# A minibinder against a Roadblock/LAMTOR2 domain from Thermocladium

## The helix and loop at the binding site

The site on this Roadblock/LAMTOR2 domain-containing protein from Thermocladium posed a problem of mixed chemistry. A target helix presented small and aliphatic residues, among them Ala50, Leu54 and Ala58, between the positive charges of Lys46 and Arg61. Beside it, a loop from Arg30 to Pro34 offered further charges and backbone groups. A binder had to cover the nonpolar surface without leaving polar neighbours stripped of water and unpaired.

Target sequence: MAVSAKLDAVLDGLLRDLGGDGIGAILVRRDGLPVAQRFPPNIDTKTVAALSMLAAGALRRLGTDSKLGDLEYALIHYTGYMAYLDYVTPDIALVTVVNRNANLGLLLLLADQYINQIKQAMSIQ

The starting binder, 77 residues long, met the site with its second and third helices: MTREEMEEALAESKQFLEDLQEVIDELGEDAPIDQEYYDTLSIYFKVMVKAFEAGNVILAELAADQFSLLADAYEAQ

Predicted starting complex, target first:
């Protein structure tokens, strides 16, 4: 199975395990380029990728300029949704979007588990 | 970043996108340019322009940093 197909399958699994609360997920390079994604067709995934990484850059600058340290992850609470940004590597992030009332503990656990699967799928290449 | 430095960054970024567009226009499917690279650069450039027009220096700098990061990755190809 090609690496791209394996990554798609990992994202499908993540969203399935989130049940009805999983909206979408995207793997994105630090420079904003999408690697793999699973979002409904009405979502502009190029904008999600680019703006998520712009936001991560701002958060990194906050940590650096305020001497708080390095950015590890971000949980963003919107009125209708939550977005969870976590790093697979320093240069690749997983952004997972769920309904606002999703189980946060489950989201964090599944994201961590699926990041390990993403690392495995990418290293087979 | 000074106003002059930001104006220079905007001009350089605009020129970079125009140069890419010319290669795409000339070579079509043979162009060594991924459409996602171009589209993502365009998103960051639009943020740079809007932030500059609004006087939001920090946002303009952050967008310029993202543009440069992606542009440098393309040049390494």
């Amino acid at each position: 199975m090609a690496v791209s197909a394996k990554l798609d399958a990992v994202l499908d699994g993540l969203l399935r395990d989130l049940g009805g609360d999983g909206i979408g997920a995207i793997l994105v390079r630090r420079d904003g380029l999408p690697v793999a994604q699973r979002f409904p067709p009405n979502i502009d995934t190029k904008t999600v990728a680019a703006l998520s990484m712009l936001a991560a850059g701002a958060l990194r600058r906050l940590g650096t300029d305020s001497k708080l340290g390095d950015l590890e992850y971000a949980l963003i609470h919107y009125t209708g949704y939550m977005a969870y940004l976590d790093y697979v590597t320093p240069d690749i992030a997983l952004v997972t979007v769920v309904n606002r009332n999703a189980n946060l503990g489950l989201l964090l656990l599944l994201a961590d588990q699926y990041i390990n699967q993403i690392k495995q799928a990418m290293s087979i290449q | 970043m000074t106003r002059e430095e930001m104006e220079e960054a905007l001009a350089e970024s605009k020129q970079f996108l125009e140069d890419l567009q010319e290669v795409i226009d000339e070579l079509g499917e043979d162009a060594p340019i991924d459409q996602e690279y171009y589209d993502t650069l365009s998103i960051y450039f639009k943020v740079m322009v809007k932030a500059f027009e609004a006087g939001n220096v920090i946002l303009a700098e952050l967008a310029a940093d993202q543009f440069s990061l992606l542009a440098d990755a393309y040049e390494a190809q």

All structures and changes in binding described here were computed, not measured. In each round, a script made one or more swaps in the working design, the best binder up to that point.

## Contacts along the target helix

The first round combined E61D and Q66N in the binder's third helix. Glu61 had formed a salt bridge with target Arg61, while Gln66 had hydrogen-bonded to the backbone of target Arg30 and rested on Leu54. The variant was predicted to perform far worse than the starting design. Asp61 kept the bridge, but Asn66 only grazed the target. The shorter amide probably fell short of its partner, although the swaps were not tested separately.

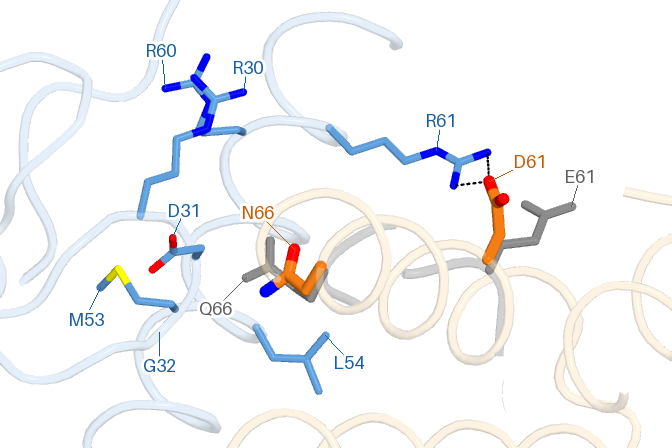
E61D and Q66N near target Arg30, Leu54 and Arg61, with old side chains gray, new ones orange and target residues blue. The close-ups each come from a single predicted structure, whose polar contacts are dashed; a bond that most other predictions lack is treated as absent in the text.

Next, I43E replaced a second-helix isoleucine that lay against target Lys46 and Ala50. The modelled binder held on far more loosely than the working design. Glu43 merely brushed target Thr47 and Ala50 and made no salt bridge with Lys46, suggesting that nonpolar packing had been traded for an unpaired charge.

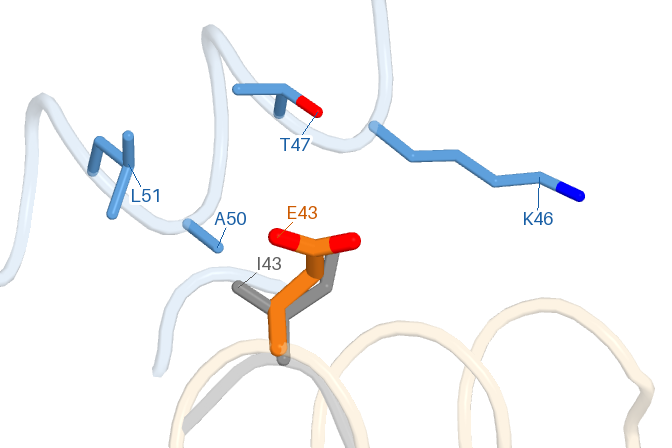
I43E near target Lys46, Thr47 and Ala50.

The binder was then altered by T40I and K46S. Its Thr40 had touched target Gly32, and its own Lys46 had no stable contact. The predicted grip tightened, and this variant became the working design. Ile40 reached target Gly32, Pro34, Lys46 and Ala50, binder Tyr44 gained packing on target Asp31, and Ser46 made no lasting contact. A larger nonpolar side chain plausibly filled the space between loop and helix, but removing a positive charge facing a basic site may also have helped.

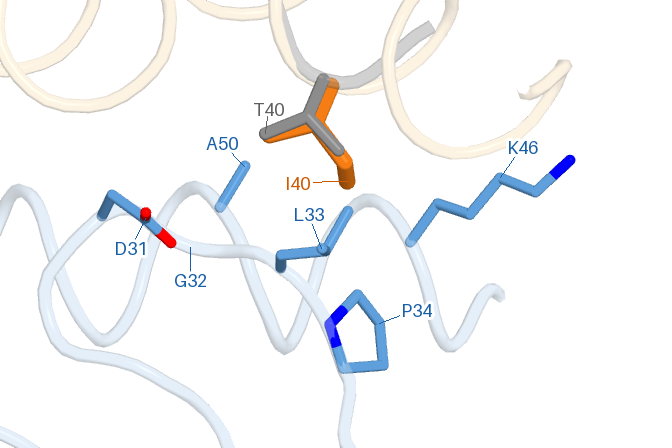
T40I near target Gly32, Pro34, Lys46 and Ala50.

## Tyr44 and the surrounding binder scaffold

The swap V49I enlarged a second-helix residue with no steady hold on the target. In the prediction, the variant engaged about as strongly as the working design and was not retained. Ile49 likewise stayed out of the interface.

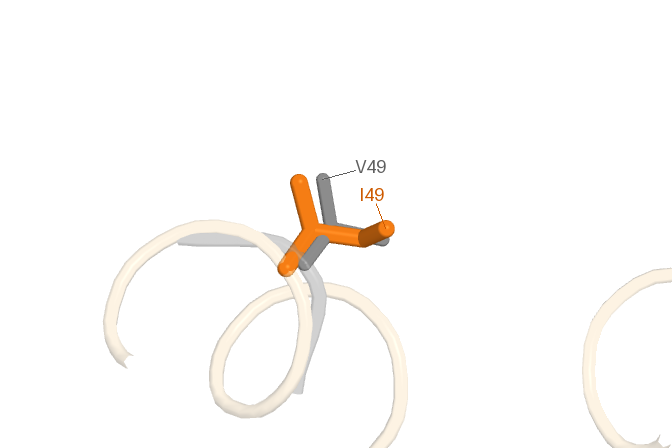
V49I, with no target residue close enough to draw.

Y44Q replaced a tyrosine that packed against target Asp31 and Ala50 and hydrogen-bonded to their backbones. Grafting it onto the working design loosened the predicted grip. Gln44 preserved the bond to Asp31 but lost the rest, so a polar group seemed a poor substitute for the ring.

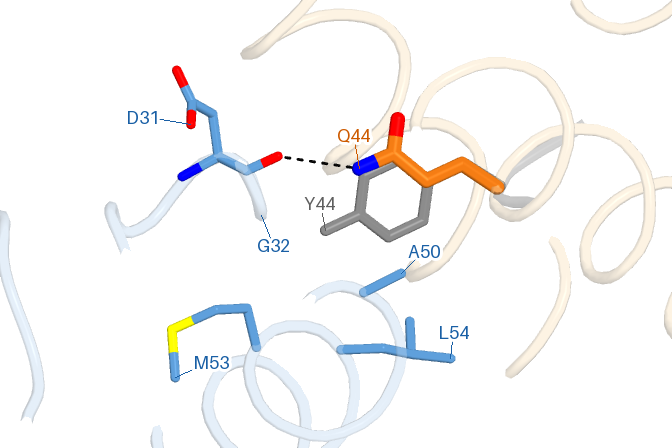
Y44Q near target Asp31 and Ala50.

V49I returned together with Y38F, at another second-helix position lacking persistent contact. This form was computed to perform on a par with the working design and was set aside. Neither new residue engaged the target, consistent with the lost hydroxyl and added carbon mattering little.

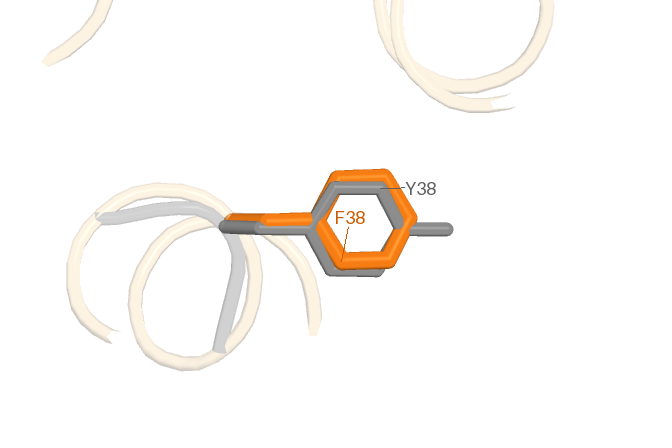
Y38F, with no target residue within drawing range.

In the first helix, A11E put a charge where alanine had made no regular target contact. The binder was expected to hold on about as tightly as before, and the swap was not adopted. Glu11 found no partner on the target either.

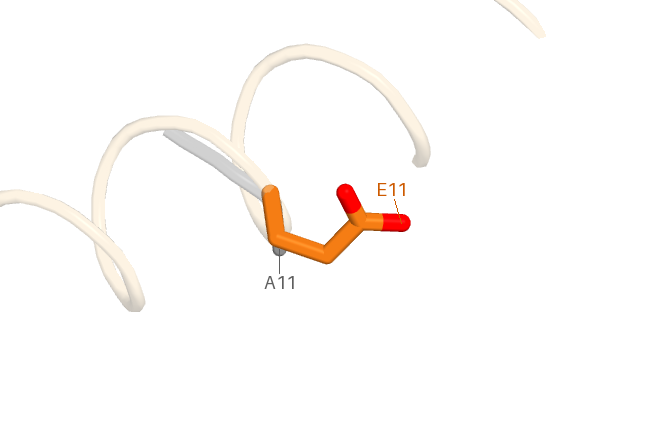
A11E, with no target residue near enough to show.

Y44L and Q66M together replaced the binder residues that hydrogen-bonded to the target backbone, Tyr44 at Asp31 and Ala50, and Gln66 at Arg30. The modelled grip was greatly loosened. Leu44 settled on target Leu54, Met66 lay against Asp31, Met53 and Leu54, and neighbouring contacts rearranged. The new nonpolar packing apparently could not repay the loss of the ring and the backbone bonds, though the blame could not be divided.

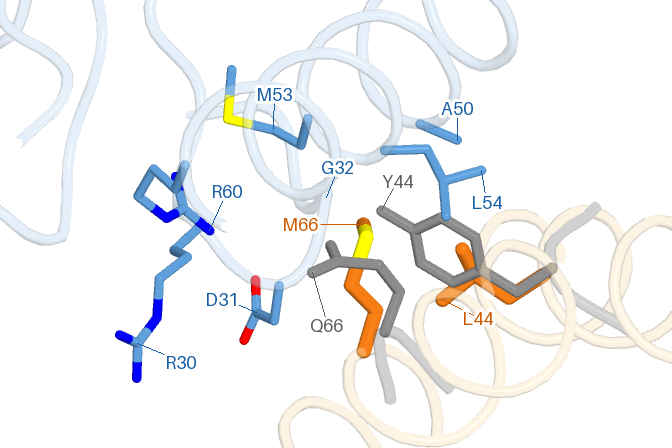
Y44L and Q66M near target Arg30, Asp31, Ala50 and Leu54.

Y44W tried a larger ring in the tyrosine's place against target Asp31 and Ala50. The variant was predicted to engage far less strongly than the working design. It could not be placed reliably on the target, so the idea that the indole was too bulky remained a conjecture.

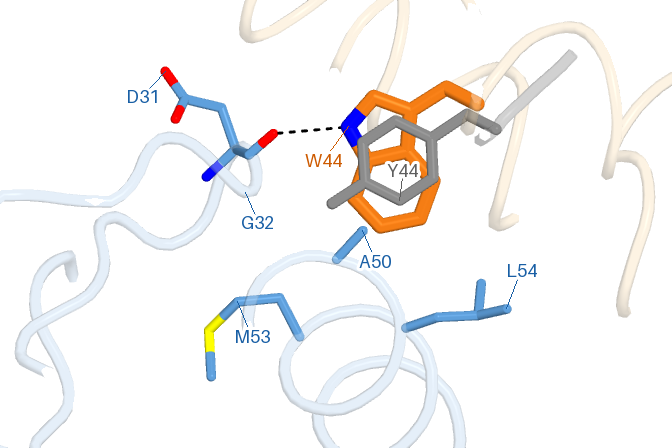
Y44W near target Asp31, Gly32 and Ala50.

## The target loop and the binder's approach to it

The following round paired Y37L with I40L. Binder Tyr37 had just skimmed target Leu33, whereas Ile40 had spanned Gly32, Pro34, Lys46 and Ala50. The swaps left the predicted grip essentially unchanged and were not kept. Leu37 lost touch with the target, Leu40 shifted onto Leu33 and Lys46, and binder Ile43 picked up target Leu51. The region seemed to accept more than one aliphatic arrangement.

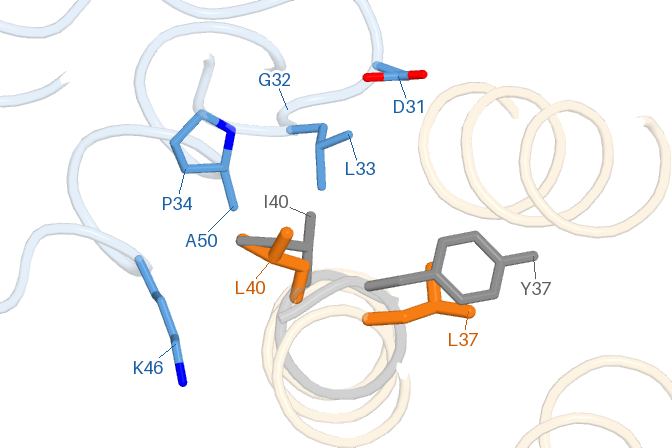
Y37L and I40L near target Leu33, Pro34 and Lys46.

E29P changed a residue without steady target contact in the loop preceding the binder's second helix. Its computed performance matched that of the working design, which stayed in place. Pro29 remained outside the interface, and binder Glu36 gained packing on target Leu33 to no evident benefit.

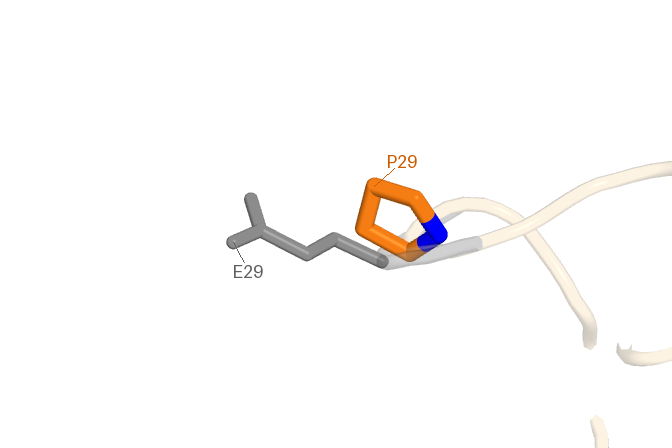
E29P, with no target residue close enough to appear.

Y44F removed the hydroxyl from the ring at target Asp31 and Ala50, while A63I enlarged a third-helix alanine that scarcely reached Leu54. The modelled binder held on about as tightly as the working design, and neither swap was carried forward. Phe44 kept the packing without the hydrogen bonds, Ile63 leaned on Leu54, and binder Tyr37 bonded to target Arg29. Either the hydroxyl was dispensable or the new contacts offset its loss.

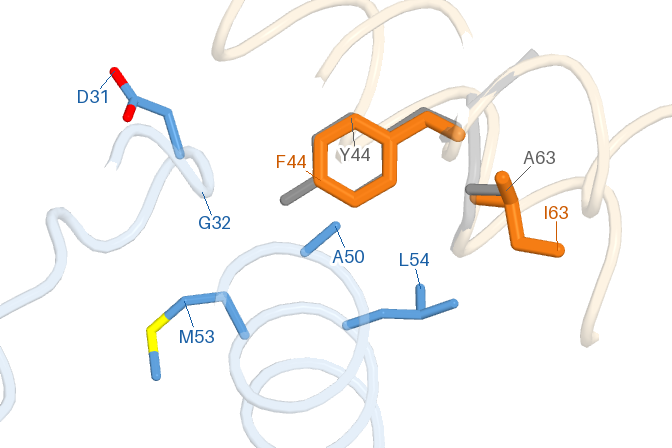
Y44F and A63I near target Asp31, Ala50 and Leu54.

The binder's loop was next altered by D30E, lengthening an acid that had no consistent target contact. The predicted grip tightened, and this became the working design. Glu30 made no stable contact itself, but binder Glu36 now packed on target Leu33 and Tyr37 hydrogen-bonded to Arg29, while Ile40 left Ala50. The same shifts had accompanied no gain in the preceding round, so the contacts did not explain this result.

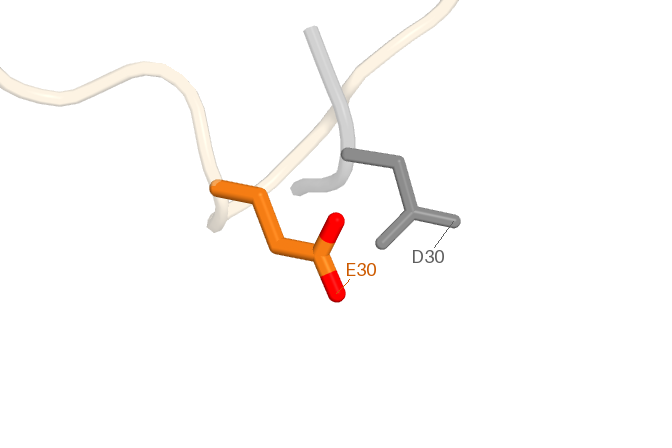
D30E, with no target residue near enough to draw.

## The stretch from target Lys46 to Arg61

I43Q and I58Y replaced binder isoleucines, the first lying on target Lys46 and Ala50 and the second only fleetingly near Arg61. The variant was computed to engage far less strongly than the working design. Gln43 kept Ala50 and hydrogen-bonded to target Thr47 but lost Lys46, while Tyr58 lay against Arg61. As with I43E, polarity at position 43 was a likely cause, although Tyr58 may have contributed.

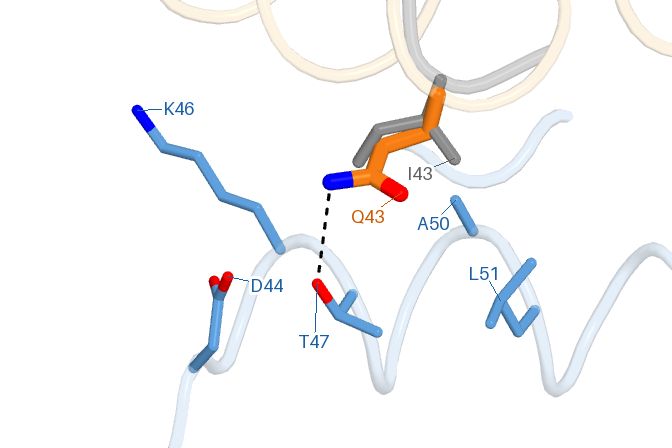
I43Q near target Lys46, Thr47 and Ala50.

D39S was combined with Y44F. Binder Asp39 had packed on target Lys46 and formed a salt bridge with it, and Tyr44 had held Asp31 and Ala50. Grafting on the pair sharply loosened the predicted grip. Ser39 still touched Lys46 but could not pair with its charge, Phe44 retained only Ala50, and binder Tyr37 lost target Arg29. Since Y44F had been tolerated in other company, suspicion fell mainly on the missing bridge.

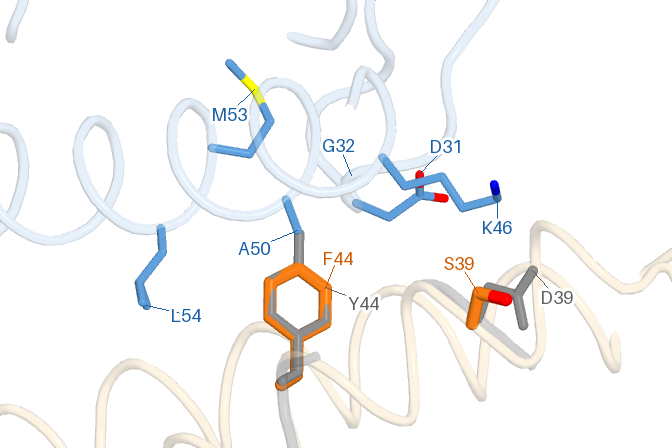
D39S and Y44F near target Asp31, Lys46 and Ala50.

L62I and A63L altered third-helix neighbours, one resting on target Ala58 and the other at the fringe of Leu54. This form was predicted to perform much worse than the working design. Ile62 contacted Ala58 and Arg61, and Leu63 packed on Leu54, but binder Val47 lost Leu54 and Tyr44 lost its bond to Ala50. The reshaped pair may have displaced the second helix.

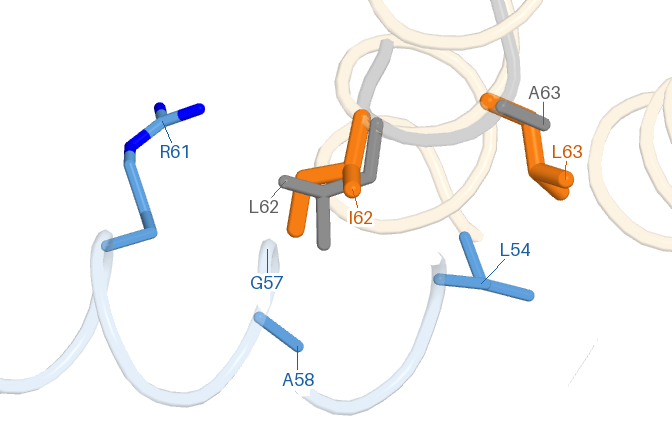
L62I and A63L near target Leu54, Ala58 and Arg61.

D39Y, made alone, replaced the acid paired with target Lys46. The modelled binder held on far more loosely. Tyr39 lay along Lys46 and hydrogen-bonded to target Asp44, but the salt bridge disappeared, as did binder contacts with target Arg29 and Pro34. This supported a need for negative charge, although the ring's bulk could also have interfered.

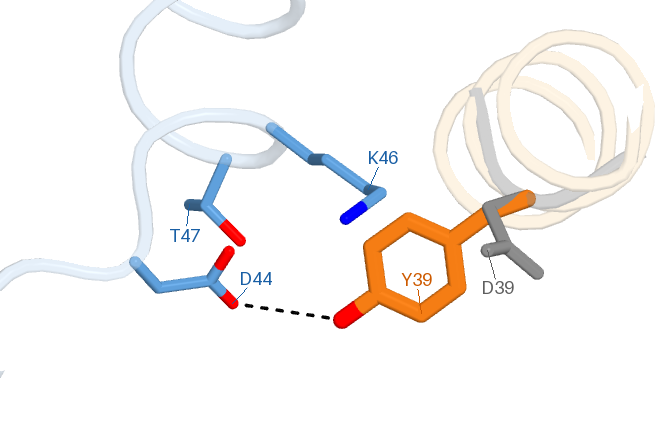
D39Y near target Asp44, Lys46 and Thr47.

D39E and I40W lengthened that same acid and enlarged the isoleucine seated on target Gly32, Pro34 and Lys46. The predicted grip was greatly weakened. Glu39 kept the bridge, and Trp40 added Leu33 and a hydrogen bond to the Gly32 backbone, but binder Glu36 lost Leu33 and Pro34. The indole may have crowded the loop, or the longer acid may have fitted poorly.

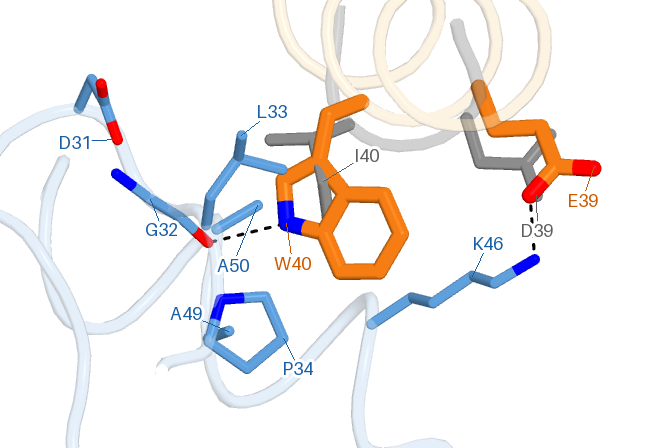
D39E and I40W near target Gly32, Leu33, Pro34 and Lys46.

E61P replaced the third-helix glutamate bridged to target Arg61. The variant was predicted to engage far less strongly than the working design. Pro61 made no lasting contact, and binder Tyr37 lost target Arg29 and Leu33. Proline removed the charge and probably also disturbed the helix.

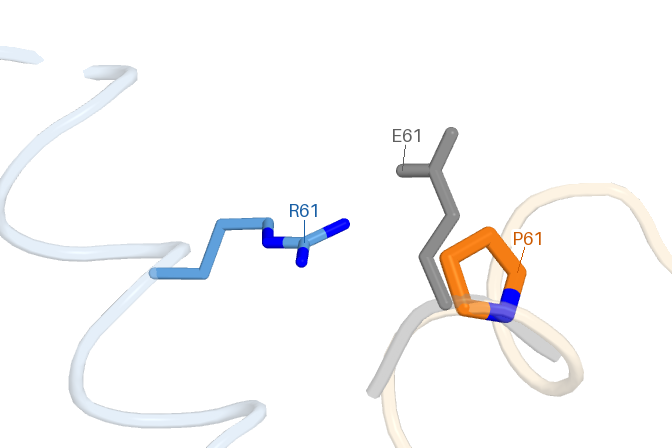
E61P near target Arg61.

## The interface as a whole

The best design carried D30E, T40I and K46S. It was predicted to bind far better than the starting design, and its interface was modelled with confidence.

Final sequence: MTREEMEEALAESKQFLEDLQEVIDELGEEAPIDQEYYDILSIYFSVMVKAFEAGNVILAELAADQFSLLADAYEAQ

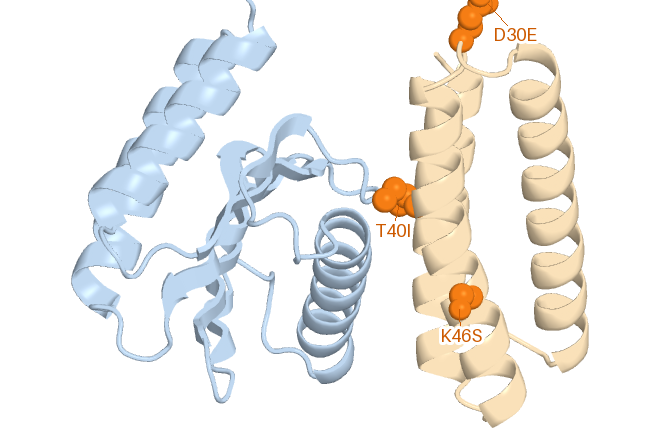
The final complex, with the target pale blue, the binder pale orange and side chains differing from the start as orange spheres.

The predictions favored a nonpolar centre flanked by acids. They preferred medium-sized aliphatic side chains at binder positions 40 and 43, with isoleucine or leucine between the target loop and Lys46, and isoleucine over Ala50. Position 44 suited tyrosine, or possibly phenylalanine, against target Asp31 and Ala50. On the flanks, binder Asp39 and Glu61 paired with target Lys46 and Arg61. Glutamine at 66 appeared to have the length and polarity needed for the target Arg30 backbone, though it was never changed alone. Glutamate was preferred to aspartate at binder position 30, for unclear reasons.

The predictions argued against polar residues at 43, glutamine or tryptophan at 44, removal of either flanking acid, and proline at 61. Tryptophan at 40 and the Ile62 and Leu63 combination were also suspect, on evidence from paired swaps. Added contacts alone were a poor guide, since several variants gained them while predicted binding fell.